# Comparing minibinder variants against a DUF3703 domain-containing protein

The target is a bacterial DUF3703 domain-containing protein.

Target sequence: MNKTLEDAFENEMSLGKFFYFSADFINSFSHFERAHVLGQRYVIPHTRTHFWMLRIGIKRRDLKEIVGQLFRIPVGMIGSAIGIVPTGNTGGSNVNALLKMKIPMDLQKTIDGDK

Starting binder sequence: SEEPKEAAKRVLENLKKLLIELLREYYGKENEEKFKKEAEKVKKIKSPEEFDKKLDEVKKLIAGNPELESSESYQIGESNRGLLKRVYEIIESD

Here is the predicted structure of the unmutated complex.
């Protein structure tokens, strides 16, 4: 992960955590979705985003999110490790785990710079 | 116990870092000493009002430069301006 991509990823992670501890789980989840898009090609960043989505699910008592994230953590780790990821996937249980999705323009510019 | 303060501190550090990166881009290599002076001022910002004033100052500085106005560093800073008061409140809370 180059410096620009890492900085953008950590920025989204920090905002996600900030909203989580502020009990704003909608904004928290949105930032972790952005972090997921940025970090999904890398084992550790990818797994970190799913862990926080799991924590949000637990706080919201959202069984669908909890179960979905317990599934996505090991599957996501393997996918990132072997380089097979559905690019642009936001990572939440509200989307198909294997679905490629359009990447927001601001994130796309950052991702393109990592090459 | 310390997680909320740590999260707020990281948000503040990231926002300062992005503002410094924007200043790096604005001043370039030819204005290294001005950049270093301004970067140190950003690092020492201690209040949301001081930060907000600095953001206004930088916005005027880059006015009319489409590349800088569209930059990720600038856009993230402006989008999160509303969080500064809450961020500093959490950092300074007991």
């Amino acid at each position: 992960m180059n410096k620009t991509l890492e900085d953008a990823f950590e920025n989204e992670m920090s905002l996600g955590k900030f909203f989580y501890f502020s009990a704003d789980f909608i904004n928290s989840f949105s930032h972790f979705e952005r972090a997921h898009v940025l970090g999904q090609r890398y084992v550790i960043p990818h797994t970190r985003t799913h862990f926080w989505m799991l924590r949000i699910g637990i706080k919201r008592r959202d069984l669908k999110e909890i179960v979905g994230q317990l599934f996505r953590i090991p599957v996501g780790m393997i996918g990132s490790a072997i380089g097979i990821v559905p690019t642009g996937n936001t990572g939440g249980s509200n989307v198909n785990a294997l679905l490629k999705m359009k990447i927001p323009m601001d994130l796309q510019k950052t991702i393109d710079g990592d090459k | 116990s310390e997680e909320p303060k740590e999260a707020a501190k990281r948000v503040l550090e990231n926002l300062k870092k992005l503002l410094i990166e924007l200043l790096r881009e604005y001043y370039g290599k030819e204005n290294e000493e001005k950049f270093k002076k301004e970067a140190e001022k950003v690092k020492k910002i201690k209040s949301p009002e001081e930060f907000d004033k600095k953001l206004d100052e930088v916005k005027k500085l880059i006015a009319g430069n489409p590349e800088l106005e569209s930059s990720e560093s600038y856009q993230i800073g402006e989008s999160n301006r509303g969080l500064l008061k809450r961020v500093y409140e959490i950092i300074e809370s007991d």

All structures and effects on binding described here come from computation, not from experiment.

1. Problem: The starting binder, our first reference, cannot be placed reliably on the target, so the contacts of its A8, in helix 1, are unknown. What does A8M do? Solution: The variant is inferior by the score and is dropped. Its placement is also uncertain, leaving no contacts to explain the result.

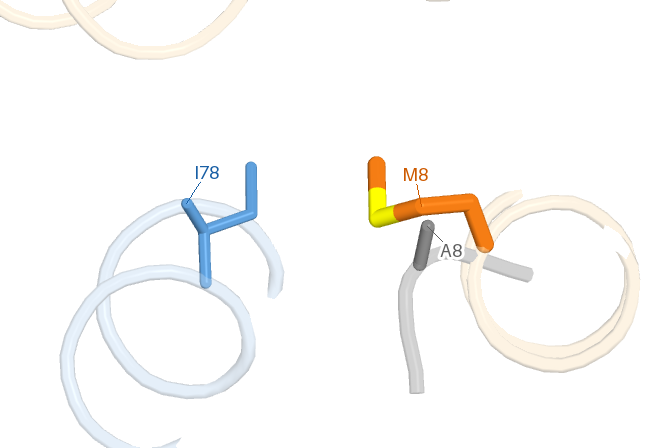
A8M near target I78, with the old binder overlaid on the new pose, the old side chain in gray, the new in orange and the target in blue. The close-ups each come from a single predicted structure, whose polar contacts are dashed; the description keeps to bonds found in a majority of the models.

2. Problem: Binder R10, also in helix 1, likewise has no reliable contacts. What follows from reversing its charge with R10E? Solution: The predicted effect is large and positive, and this variant becomes the reference. The binder now has a defined position, with E10 resting against target S14 and forming a salt bridge with target K17. That lysine probably attracts glutamate where it would have repelled arginine.

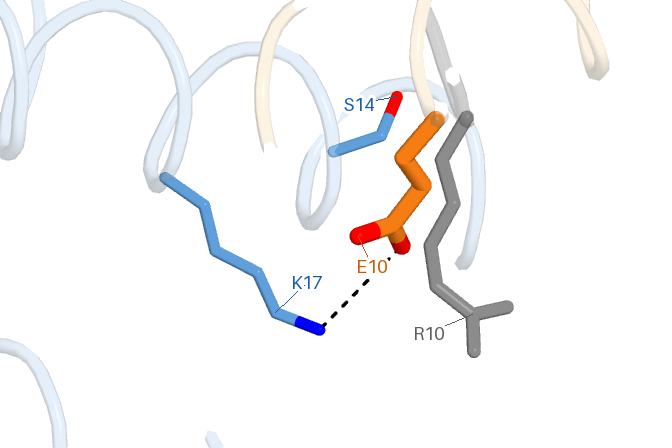
R10E with target S14 and K17.

3. Problem: Binder E10 touches target S14 and pairs with target K17. How does E10Q, similar in shape but neutral, compare? Solution: It is far inferior by the score, so glutamate stays. Q10 only grazes those two residues. Elsewhere, binder N80 meets target L15 and binder E72 leaves target T4. Since size hardly differs, the negative charge appears to be what matters.

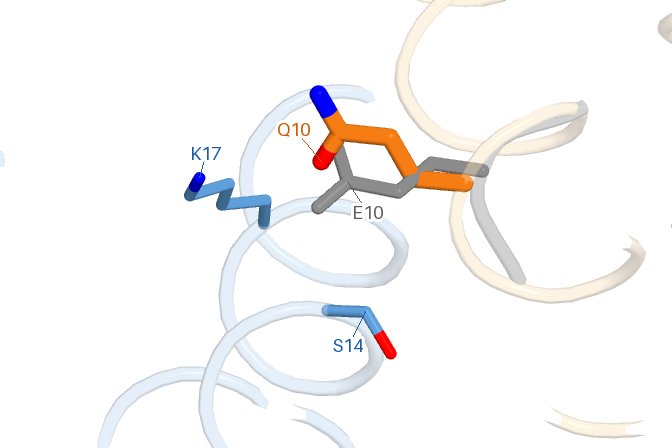
E10Q with target S14 and K17.

4. Problem: Binder E72, in helix 5, lies against target T4 and A8 and hydrogen-bonds to target T110, while the binder's last residue, D94, has no lasting target contact. What do E72P and D94Q do together? Solution: The pair is superior by the score, and both changes enter the reference. P72 touches target T4 and T110 without the hydrogen bond, and Q94 stays off the interface. Binder L18 and I76 gain contacts with target N11 and A8 respectively, and binder R86 hydrogen-bonds to target S22. A compact proline may let the helix settle more closely, but neither change is tested alone.

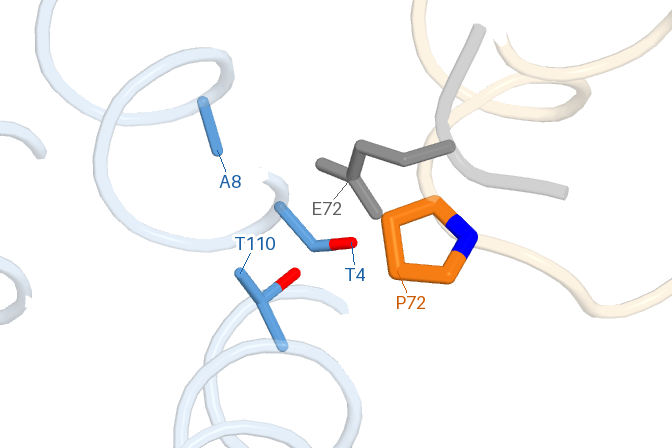
E72P with target T4, A8 and T110.

5. Problem: Binder A7, in helix 1, sits against target K17. How does the bulkier A7V fare? Solution: The predicted effect is negative, and alanine remains. V7 reaches target F18 and F21 as well as K17, but the binder loses contacts from E21 to target K3, P72 to target T4 and R86 to target S22. The branched side chain may shift the binder, buying local contact at a cost elsewhere.

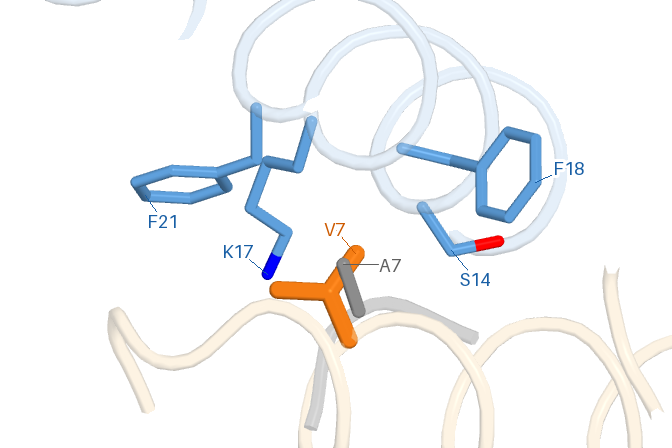
A7V with target S14, K17, F18 and F21.

6. Problem: In helix 1, binder E3 touches target F21, and binder K17 forms a salt bridge with target D7. What comes of E3L with K17N? Solution: By the score this variant is inferior, and neither change is kept. L3 still touches target F21, whereas N17 has no consistent partner. Losing the salt bridge is a plausible cause, although E3L may contribute.

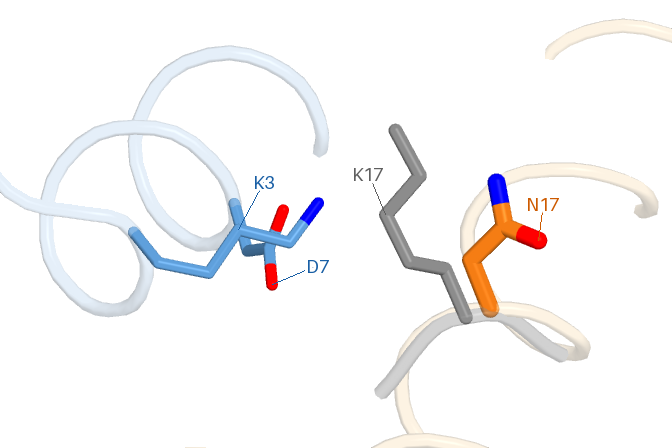
K17N with target K3 and D7.

7. Problem: Binder E10 contacts target S14 and K17, but also lies near the like charge of the target's own E10. What is the effect of E10H? Solution: It is strongly negative in the prediction, and the reference stands. H10 merely brushes target S14 and makes no salt bridge. As with glutamine, any relief from repulsion seems too small to repay the lost pairing with target K17.

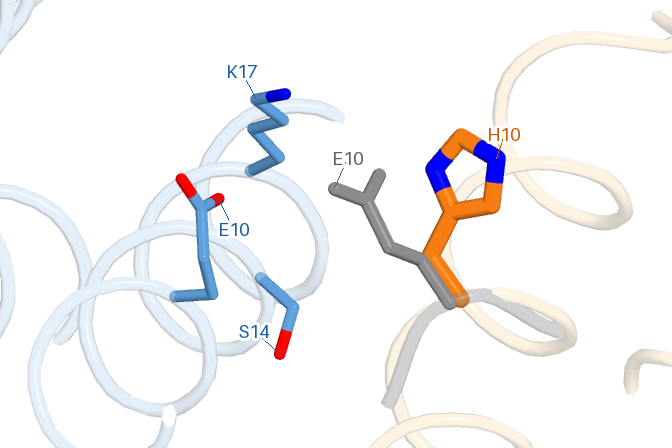
Binder E10H with target E10, S14 and K17.

8. Problem: Binder E21, in helix 1, touches target K3 and lies near the acidic target D7. Binder R86, in helix 5, rests on target F18 and hydrogen-bonds to target S22. How do E21P and R86F fare together? Solution: The variant is far inferior by the score and is set aside. P21 just grazes target K3, and F86 lies on target F19. Contacts also shift along helix 1, with target F18 meeting binder P4 and A7 instead of V11. Proline may distort that helix, and phenylalanine cannot replace the hydrogen bond, but their effects cannot be separated.

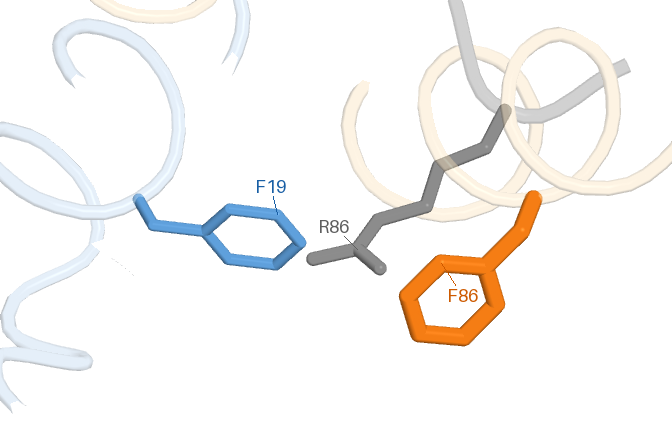
R86F with target F19, the old binder overlaid on the new pose.

9. Problem: Suppose only binder R86, the partner of target F18 and S22, is replaced. What does R86Y do? Solution: The predicted effect is large and negative, so arginine stays. Y86 holds no lasting target contact, though binder A7 gains one with target F18. Despite its hydroxyl, tyrosine apparently cannot match arginine's flexible reach to target S22, which suggests that R86F may have been costly too.

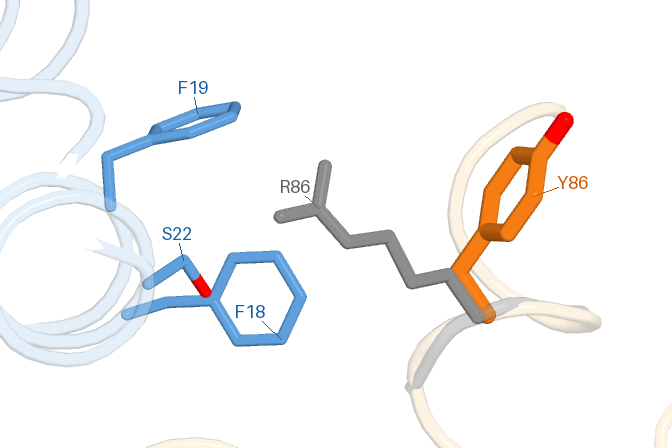
R86Y with target F18, F19 and S22.

10. Problem: Binder E21 touches target K3, with the like-charged target D7 nearby. What happens with E21V? Solution: The two designs are about level by the score, and the reference keeps glutamate. V21 makes only glancing contact with target D7. Lost packing and reduced repulsion may cancel, or this side chain may simply contribute little here.

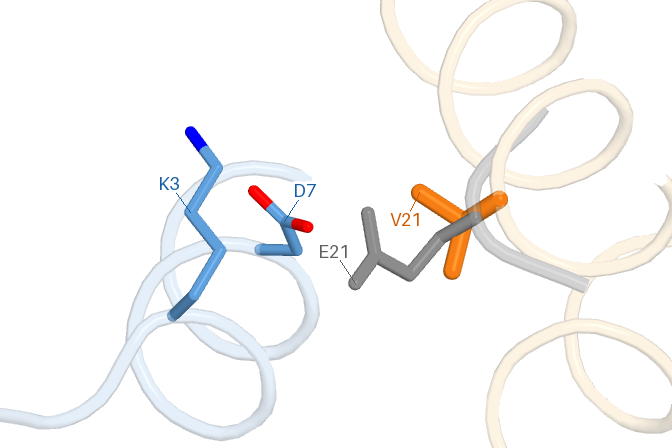
E21V with target K3 and D7.

11. Problem: Binder L15, in helix 1, only brushes target N11. How does L15K compare? Solution: It proves far inferior by the score and is discarded. The binder can no longer be placed reliably. With so little target contact, leucine probably serves the binder's own hydrophobic packing, which a charged lysine would disturb.

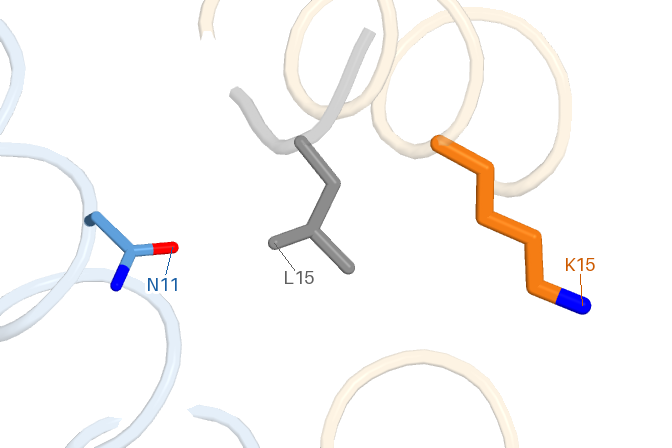
L15K with target N11, the variant overlaid on the earlier design's pose.

12. Problem: Binder I91, in helix 5, has no consistent contact with the target. What does shortening it with I91A do? Solution: The variant is far superior by the score and becomes the reference. A91 itself only grazes target F18, but that ring now meets binder P4 and A7 instead of V11. Binder E10 trades packing against target S14 for a hydrogen bond to it, and is no longer close to target E10. Removing bulk seems to let helix 1 seat more favorably.

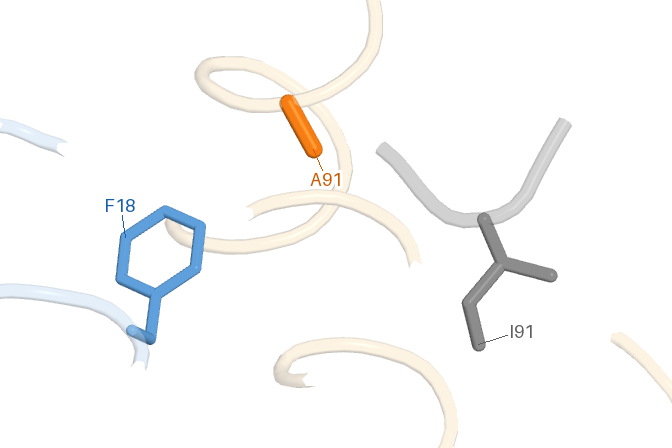
I91A with target F18, the old binder overlaid on the new pose.

13. Problem: In helix 5, binder P72 now lies against target K109 and T110, and binder V87 against target F18. What results from P72Y with V87W? Solution: The predicted effect is strongly negative, and both changes are dropped. Y72 touches target A8, E12 and L107 and hydrogen-bonds to target N11, E12 and the A8 backbone, while W87 stays on target F18. However, the binder loses contacts from P4 to target F18 and A7 to target K17, along with its E10 hydrogen bond to target S14. Either large ring, or both, may push helix 1 out of position.

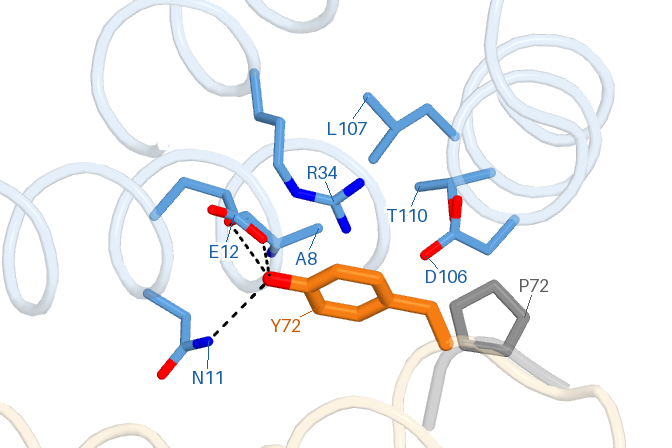
P72Y with target residues including A8, N11, E12 and L107, the old binder overlaid on the new pose.

14. Problem: Binder L15 lightly touches target N11, and binder S70, in helix 4, lightly touches target K109. What do L15I and S70A do together? Solution: This pair is far inferior by the score, leaving the reference unchanged. Both light contacts persist, so they do not explain the outcome. Elsewhere, binder P4 leaves target F18, binder L18 leaves target T4, and binder E10 loses its hydrogen bond to target S14 and again approaches target E10. Either change might alter the binder's internal packing and so move helix 1.

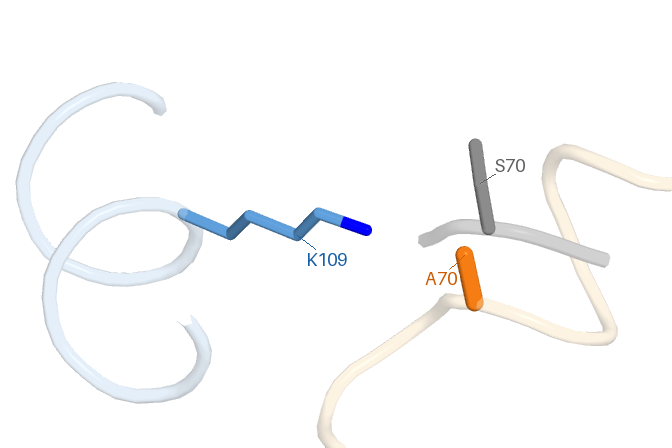
S70A with target K109.

15. Problem: Binder L83, in helix 5, nestles against target L15 and F19. How does L83I fare? Solution: The predicted effect is roughly neutral, and leucine is retained. I83 touches the same residues, and binder N80 gains a hydrogen bond to target N11. This hydrophobic patch appears to accept either branching pattern.

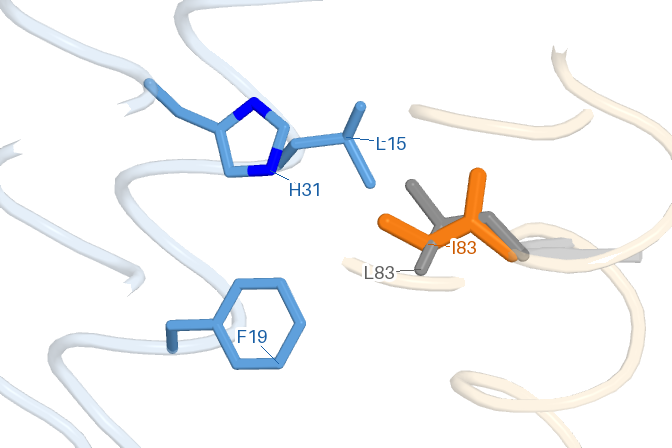
L83I with target L15, F19 and H31.

16. Problem: Binder V11, in helix 1, sits against target S14 and L15. What does one more carbon do in V11L? Solution: By the score the variant is far inferior, so valine stays. L11 keeps target L15 but loses S14, and binder A8 parts from target F18. The longer side chain probably holds the helix away from a closely fitting surface.

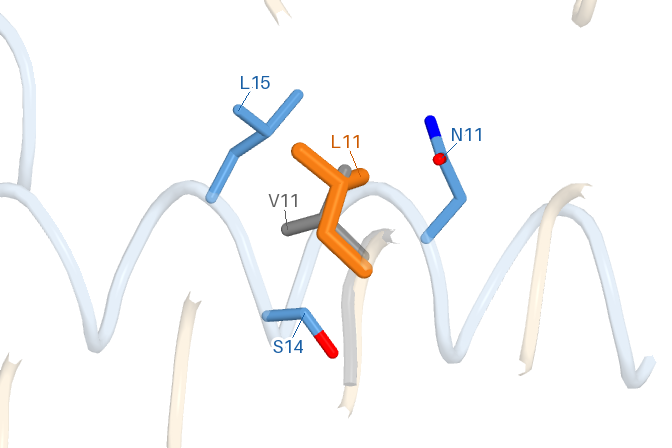
V11L with target N11, S14 and L15.

The best design overall is variant 12, which carries R10E, E72P, I91A and D94Q. It is far superior to the start by the score, and its interface is predicted with confidence.

Final binder sequence: SEEPKEAAKEVLENLKKLLIELLREYYGKENEEKFKKEAEKVKKIKSPEEFDKKLDEVKKLIAGNPELESSPSYQIGESNRGLLKRVYEIAESQ

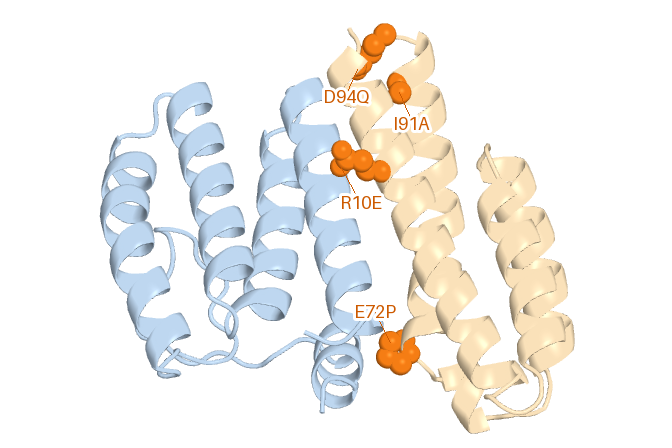
The final complex, with the target in pale blue, the binder in pale orange and side chains that differ from the start as orange spheres.

The predictions favor a binder that meets this target with helices 1 and 5. The clearest preference is for glutamate at binder position 10, pairing with target K17 and hydrogen-bonding to target S14. Arginine, glutamine and histidine all fare far worse there. Further along, binder N14 hydrogen-bonds to target S14 and the target E10 backbone, while binder K17, L18 and E21 cover target K3, T4 and D7.

Target F18 is surrounded in the model by small or medium nonpolar side chains: binder P4, A7, A8, V87 and I90, with alanine favored over isoleucine at 91. Target L15 meets binder position 11, where valine is preferred, and position 83, where leucine and isoleucine do about equally well. Binder I76 covers target A8, and binder P72, tested only alongside D94Q, lies against target K109 and T110.

The predictions also favor keeping binder L15 and R86, although neither is a main contact in the final model. They disfavor extra bulk at binder positions 7 and 11, lysine at 15 and tyrosine at 86. Proline at 21, asparagine at 17 and large rings at 72 and 87 are suspect too, though each is seen only in a paired change.